Student: Which surface of the target does this nanobody cover? The target is Cts1E, an ImpE family type VI secretion protein from Enterobacterales.

Target sequence: MLTTNRLRELLSAYTWDELQDMFSHKLKKRPADRDARGMLATLWCVEGKWDKALIQADILRTTDEGESRDGELLKNLILSEMVREKVLAGERVVSTLDGASVEWMDRLQQANTAAAKGDEKEADRLRGEAFDLASITPGEGEKAGKFNWIADGDGRLGPVCEFICAGGYRWVPFEQIQSLKTRAPANLTDLLWLPAVITVAQRSWHGYLPARYPVIENATLACKLGDETHWNPQTELLTTGSGRKMWITDTQDFSVMEMGELEFSGGVEHG

Starting nanobody: QVQLQESGGGLVQPGGSLRLSCAASGTDSLSYLMGWYRQAPGKERELVASILGRSKIIYAESVEGRFTISRDNVKNTLYLQMNSLKPEDTAMYYCRDPNRMSWGQGTQVTVSS

Predicted starting complex, target first:
Amino acid sequence: MLTTNRLRELLSAYTWDELQDMFSHKLKKRPADRDARGMLATLWCVEGKWDKALIQADILRTTDEGESRDGELLKNLILSEMVREKVLAGERVVSTLDGASVEWMDRLQQANTAAAKGDEKEADRLRGEAFDLASITPGEGEKAGKFNWIADGDGRLGPVCEFICAGGYRWVPFEQIQSLKTRAPANLTDLLWLPAVITVAQRSWHGYLPARYPVIENATLACKLGDETHWNPQTELLTTGSGRKMWITDTQDFSVMEMGELEFSGGVEHG
Amino acid sequence: QVQLQESGGGLVQPGGSLRLSCAASGTDSLSYLMGWYRQAPGKERELVASILGRSKIIYAESVEGRFTISRDNVKNTLYLQMNSLKPEDTAMYYCRDPNRMSWGQGTQVTVSS
Repeated sequence: MLTTNRLRELLSAYTWDELQDMFSHKLKKRPADRDARGMLATLWCVEGKWDKALIQADILRTTDEGESRDGELLKNLILSEMVREKVLAGERVVSTLDGASVEWMDRLQQANTAAAKGDEKEADRLRGEAFDLASITPGEGEKAGKFNWIADGDGRLGPVCEFICAGGYRWVPFEQIQSLKTRAPANLTDLLWLPAVITVAQRSWHGYLPARYPVIENATLACKLGDETHWNPQTELLTTGSGRKMWITDTQDFSVMEMGELEFSGGVEHG
Repeated sequence: QVQLQESGGGLVQPGGSLRLSCAASGTDSLSYLMGWYRQAPGKERELVASILGRSKIIYAESVEGRFTISRDNVKNTLYLQMNSLKPEDTAMYYCRDPNRMSWGQGTQVTVSS
């Protein structure tokens, strides 16, 4: 089983390139080695090399046995991440959990589309309107403490919780969330997509929280591993993130890896 | 690296007013999320007011109706207008940019007769 401690031990002894070569070599000698293939697929995911990761995940999927769905799950996470990259780039329309439209989220999506076309003034106008219409989100958690609002530090998202479930990548407004539960990462892929249960409208949804912002060209390994966050201020209302994904409240900030459990008060909605 | 510098504190009588400023350097604009906090001697730092974007504002109950947070994006400055000051408002006041993990150095506000 590949664990976070296993990866840290390997990185103390080998460079990143040496690790990739090592697992590629293992697969040449033993093509059916699922552990080596899973490691190689995950190393490509850390790099954001989705085409290479997808090849390995699809091979894993075709060799899943019994009740194991590890290959299918990894493939679905990779495909969802590829959709996520397009959504955040303003190139693709995002889905919601139940398909219902949310006016301020639609405006935020339009802002990201305007930014992609180079119209930064229109993008900030739309973003400002979206942020003004979003409700405050009072809640609490053991790690987070009490808070009056929560938002993503990346202004492409703001009061949006990203979520991956059956059927793919979704936007969930924090104002609709009743509870959100995670566990500490147990294996390497949990560093990229953390298992979570979200409760919206009295329904629980099992899925994953992206643990990083989209990987960009020339990102450092520390950012790719989620060890650091780099903030890129762009406009009045837009700062984008690279590396470790951060949620921010009026009282503190934390990564989704640190979150644990959140309970929202179900306060007054404005959207 | 973004740096924040508060100003405008001082000594004032009960019922008086002060306006705090927080200037940001190392960036072209204030962050999407900004806030004012305070810490009285022997107490934990507490939220005074926060602003999300341009107009979504939250105030601590103890200051609502008396304090006003605002931002001026031309000057790249966050403000806290403090009216009807009370002795319990005595504290070191800090501005925060959580997007950039930044706190200011603080400015002292002392309210005494």

Tutor: It covers a hydrophobic patch formed by the target's Phe131, Trp149 and Ile248, bordered by acidic Asp132, Glu236, Asp250 and Asp253. All structures and outcomes here are predicted rather than measured, so real binding may differ. Numbering is sequential along each chain, not by an antibody scheme; every residue we discuss above 113 is the target's, and the rest are the binder's.

Student: What happens with Arg96 to His and Asn99 to Tyr, in CDR3?

Tutor: That variant is a poorer predicted binder. Originally, Arg96 forms a salt bridge with Asp253, and Asn99 hydrogen-bonds to Gly153 and Trp231. The variant cannot be placed reliably, so its contacts are unknown.

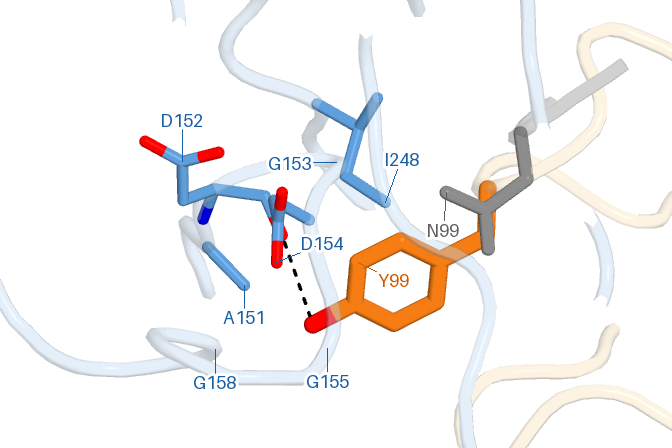
Asn99 to Tyr near Asp152, Gly153 and Ile248, with the old side chain gray, the new one orange and target residues blue. Throughout, dashed lines are the polar contacts of just the one model drawn; the text goes by what most predictions agree on, which may be fewer bonds.

Student: And Arg54 to Tyr in CDR2, with Pro98 to Phe in CDR3?

Tutor: This is a better predicted binder and becomes the working design. Position 54 trades its Glu236 salt bridge for a backbone hydrogen bond to Asp132. Phe98 keeps proline's contact with Ile248 and adds Trp149. Covering more hydrophobic surface plausibly helps, though neither mutation is tested alone.

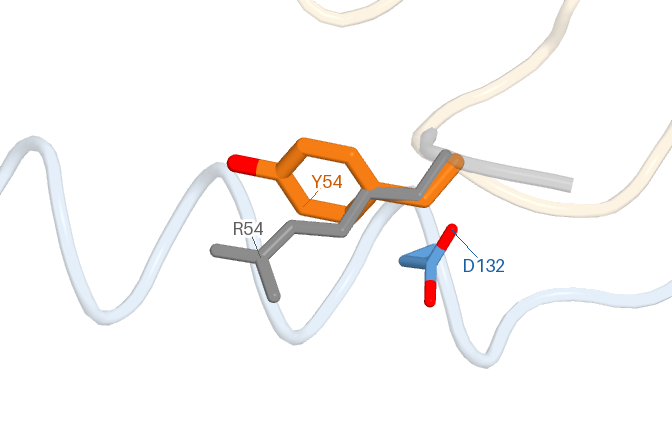
Arg54 to Tyr beside target Asp132, with the old binder laid onto the new pose.

Student: What about Ser29 to Tyr in CDR1, with Phe98 to Met?

Tutor: Predicted binding is about the same, so neither is kept. Tyr29 lies against Gln234, Thr235 and Glu236, a loop serine only grazes. Met98 still meets Trp149 and Ile248, suggesting that another hydrophobic side chain can serve there.

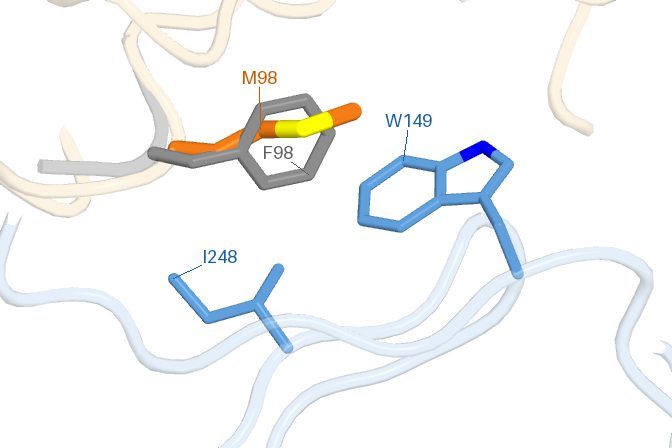
Phe98 to Met beside target Trp149 and Ile248.

Student: Tyr32 to Asp in CDR1, with Ile58 to Leu in CDR2?

Tutor: The result is a far poorer predicted binder, with no dependable placement. In the working design, Tyr32 rests on Phe131, and Ile58 on Asn148 and Trp149. Putting a charge against Phe131 seems the likelier problem.

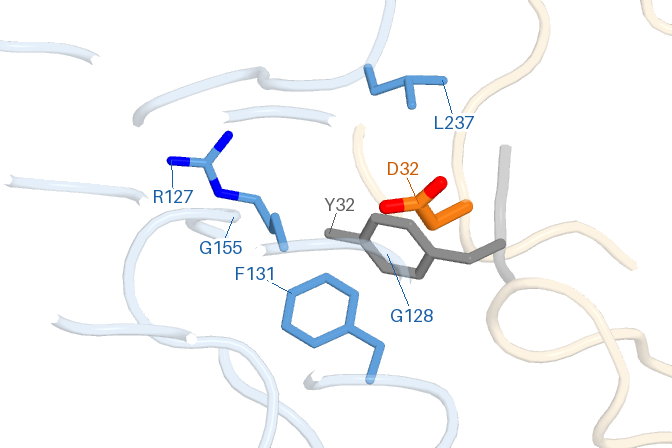
Tyr32 to Asp near target Phe131, Gly155 and Leu237.

Student: How about Ser55 to Tyr and Met101 to Ile?

Tutor: They also give a far poorer predicted binder. Ser55 in CDR2 only brushes Asp132, while Met101 in CDR3 lies against Trp231 and Ile248. A bulky ring or a branched chain might fit badly, but the variant's position is too uncertain to tell.

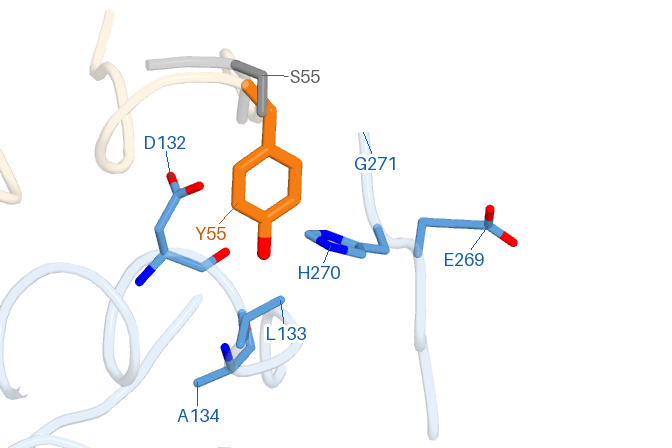
Ser55 to Tyr near target Asp132, Ala134 and Glu269.

Student: Ser31 to Ile with Lys56 to Leu?

Tutor: This is a much poorer predicted binder, lacking a reliable pose. Ser31 in CDR1 hardly reaches Leu237, but Lys56 in CDR2 hydrogen-bonds to the backbone of Asp132 and Ala134. Leucine's side chain cannot donate those bonds, which may explain the drop.

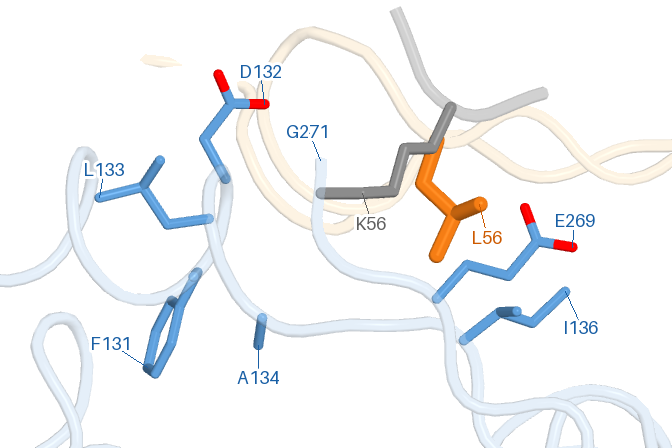
Lys56 to Leu near target Asp132, Ala134 and Ile136.

Student: What do Ser55 to Arg and Met101 to Gln do?

Tutor: They leave predicted binding essentially unchanged, and the working design stands. Arg55 finds no stable partner, while Gln101 keeps methionine's contact with Trp231 but loses Ile248. Neither original side chain appears essential in this design.

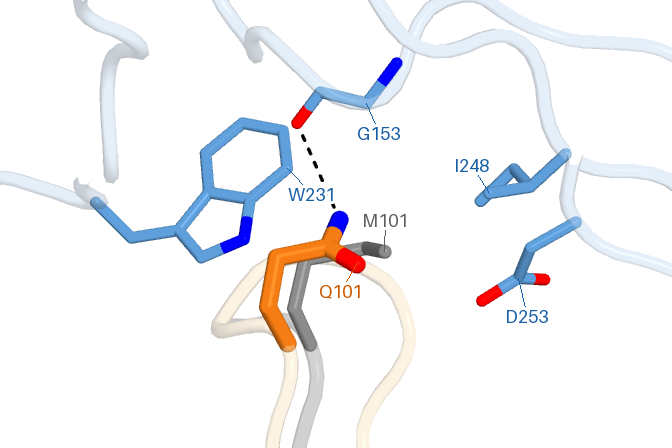
Met101 to Gln near target Trp231, Ile248 and Asp253.

Student: And Asn99 to Val with Arg100 to Tyr?

Tutor: That is a far better predicted binder, and both mutations join the working design. Where Asn99 makes only glancing contacts, Val99 nestles against Gly153 and Trp231 and bonds to Trp231 through its backbone. Arg100's bond to the Glu236 backbone gives way to a tyrosine that covers Trp231 and Thr239 and hydrogen-bonds to the latter.

The binder also shifts, so Tyr54 bonds to Glu236 instead of Asp132, and Arg96 loses its salt bridge. Closer packing around Trp231 probably outweighs that loss, with credit going to the pair.

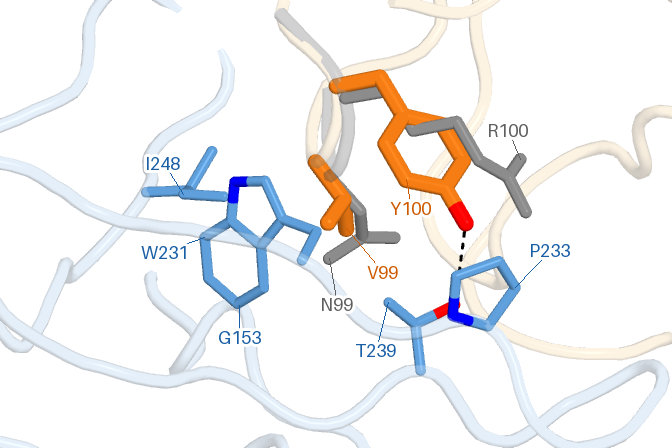
Asn99 to Val and Arg100 to Tyr near target Gly153, Trp231 and Thr239.

Student: Gly53 to Asn and Tyr54 to Trp?

Tutor: A far poorer predicted binder results, with no trustworthy pose. Gly53 skims Phe131 and Leu237, while Tyr54 touches Gly128, Glu236 and Leu237. Enlarging both may crowd CDR2, and tryptophan lacks tyrosine's hydroxyl for bonding to Glu236.

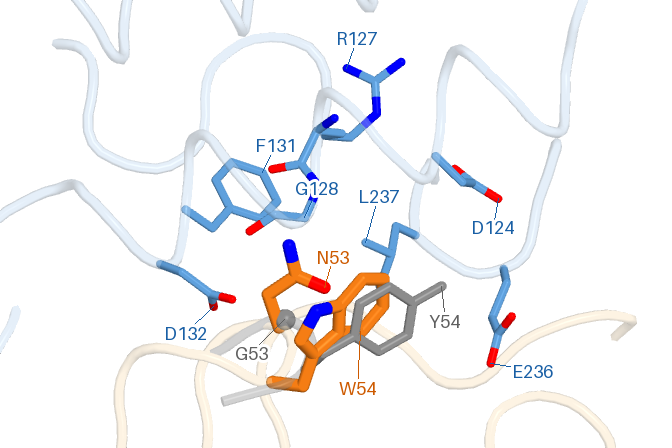
Gly53 to Asn and Tyr54 to Trp near target Gly128, Phe131 and Glu236.

Student: What about Ser55 to Arg with Phe98 to Arg?

Tutor: This variant is a far poorer predicted binder. Arg55 still bonds to Asp132, now through its backbone. Arg98 keeps Ile248 and bonds to the backbone of Thr249, Asp250 and Gln252, but leaves Trp149, as does Ile58. Since Arg55 is tolerated in an earlier variant, uncovering Trp149 is the likelier cost.

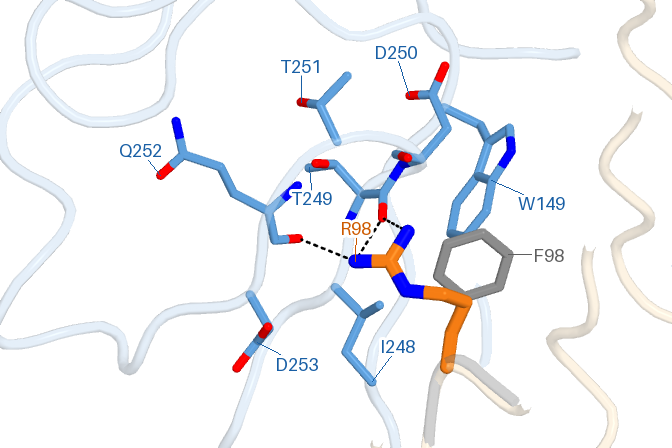
Phe98 to Arg near target Trp149, Ile248 and Asp250.

Student: Tyr32 to Leu and Lys56 to Asp?

Tutor: They make a much poorer predicted binder that cannot be placed with confidence. Tyr32 now contacts Phe131, Gly155, Gly158 and Leu237 and bonds to the Asp152 backbone; leucine offers neither ring nor hydroxyl. Asp56 cannot donate lysine's hydrogen bonds and may repel Asp132.

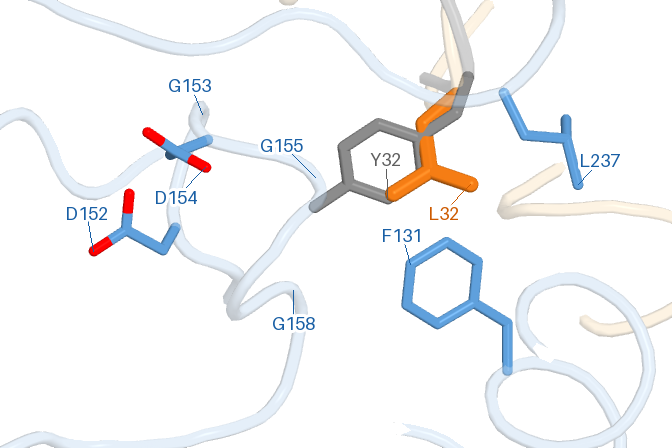
Tyr32 to Leu near target Phe131, Asp152 and Gly158.

Student: How do Tyr54 to Arg and Ile58 to Asp fare?

Tutor: The pair yields a poorer predicted binder. Arg54 regains the Glu236 salt bridge but lacks tyrosine's contact with Gly128. Position 58 exchanges packing against Ile136 and Trp149 for a negative charge near Asp250, which is probably unfavorable.

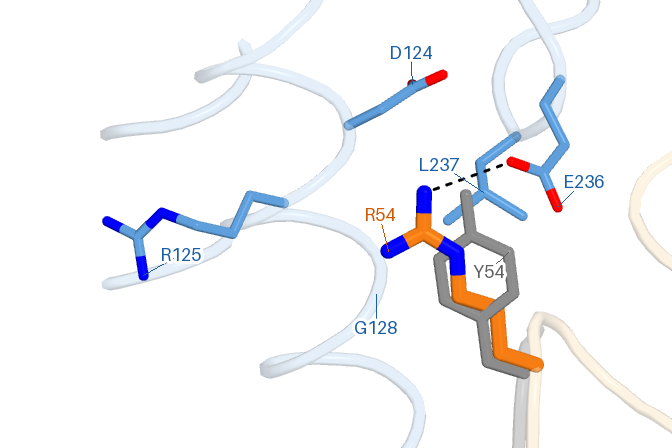
Tyr54 to Arg near target Gly128, Glu236 and Leu237.

Student: And Gly53 to Asn with Met101 to His?

Tutor: It is a far poorer predicted binder. Asn53 only grazes Asp132, while position 101 moves from Asp253 to Gly153, Trp231 and Thr239. The binder shifts, and Tyr32 loses Asp152, Gly155 and Gly158, which may cost more than the new contacts return. Both Asn53 variants fare badly, though neither isolates it.

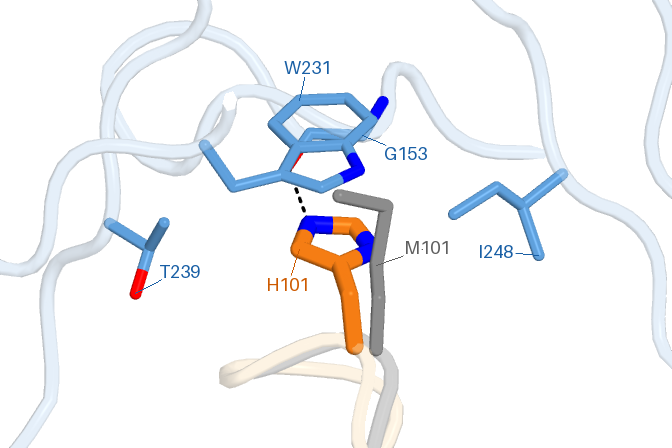
Met101 to His near target Gly153, Trp231 and Thr239.

Student: Ile57 to Asn and Ile58 to Tyr?

Tutor: These make a better predicted binder, the new working design. Position 57 goes from no steady contact to brushing Ile136. Tyr58 gives up Ile136, keeps Trp149, and adds packing and a hydrogen bond with Asn148. A ring with a polar tip seems suited to that mixed surface, although Asn57 may contribute.

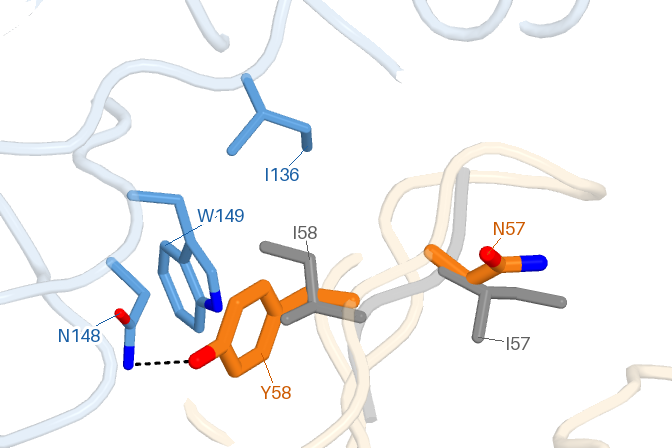
Ile57 to Asn and Ile58 to Tyr near target Ile136, Asn148 and Trp149.

Student: What about Tyr32 to Phe and Ser55 to Thr?

Tutor: That gives a poorer predicted binder. Thr55 preserves the bond to Asp132. Phe32 retains the ring's packing and even adds Gly153 and Asp154, but loses the bond to the Asp152 backbone, suggesting that the hydroxyl matters.

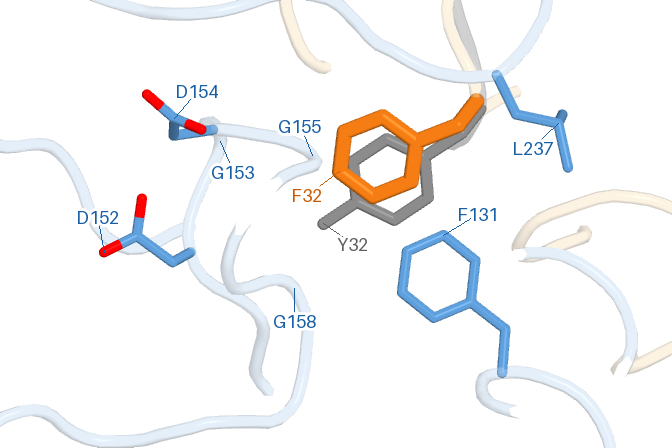
Tyr32 to Phe near target Phe131, Asp152 and Gly155.

Student: Ser29 to Tyr with Leu52 to Ile?

Tutor: It is a comparable predicted binder and is not adopted. Unlike serine, Tyr29 reaches Gln234, Thr235 and Glu236, again without evident benefit. Ile52 in CDR2 keeps Phe131 and gains Trp149 as Tyr58 loses it, perhaps an even trade.

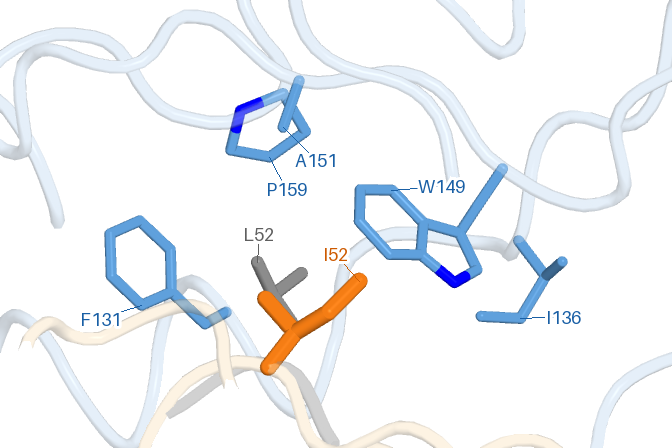
Leu52 to Ile near target Phe131 and Trp149.

Student: And Leu33 to Ile with Asn57 to Ala?

Tutor: Predicted binding stays about level, so the working design remains. Ile33 in CDR1 holds Trp149 but loses Ile248. Ala57, like asparagine, scarcely meets Ile136, suggesting that this side chain contributes little.

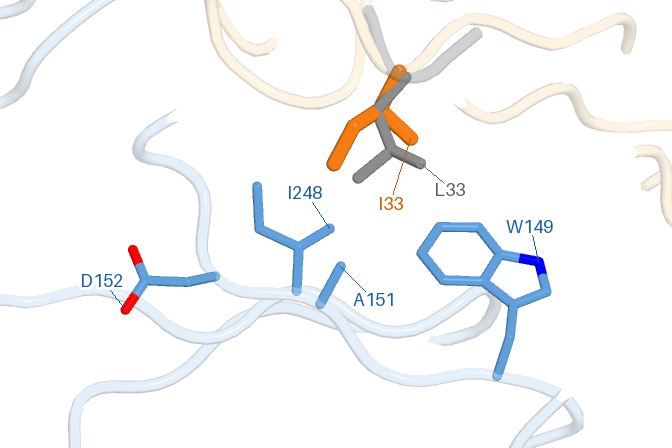
Leu33 to Ile near target Trp149 and Ile248.

Student: Which design is best overall?

Tutor: The working design, a far better predicted binder than the start. It carries Arg54 to Tyr, Ile57 to Asn, Ile58 to Tyr, Pro98 to Phe, Asn99 to Val and Arg100 to Tyr.

Its sequence: QVQLQESGGGLVQPGGSLRLSCAASGTDSLSYLMGWYRQAPGKERELVASILGYSKNYYAESVEGRFTISRDNVKNTLYLQMNSLKPEDTAMYYCRDFVYMSWGQGTQVTVSS

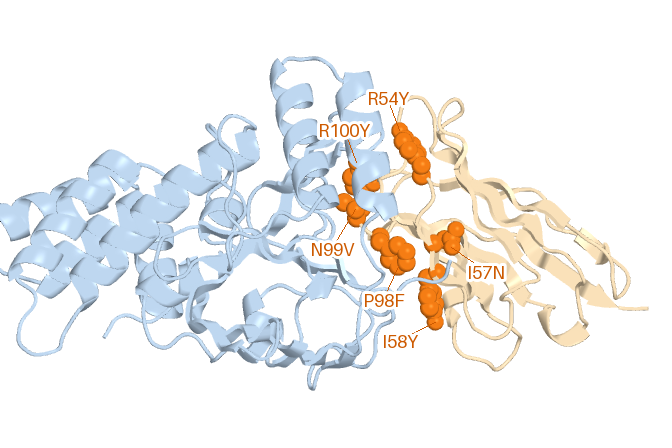
The final complex, with the target pale blue, the binder pale orange and the mutated side chains as orange spheres.

Student: So what does this target want from a binder?

Tutor: The predictions favor hydrophobic cover for its two tryptophans at this site: Leu33 and Phe98 over Trp149 and nearby Ile248, and Val99 and Tyr100 against Trp231. They also favor tyrosines that both pack and hydrogen-bond, pairing Tyr32 with the Asp152 backbone, Tyr54 with Glu236, Tyr58 with Asn148 and Tyr100 with Thr239. A positive donor suits position 56, where lysine bonds to the backbone of Asp132 and Ala134 and forms a salt bridge with Glu269.

They argue against acidic side chains at 32, 56 and 58, arginine at 98, and probably added bulk at 53. Because the mutations come in pairs, these preferences remain inferences, but extra contacts or a new salt bridge do not guarantee a better predicted binder.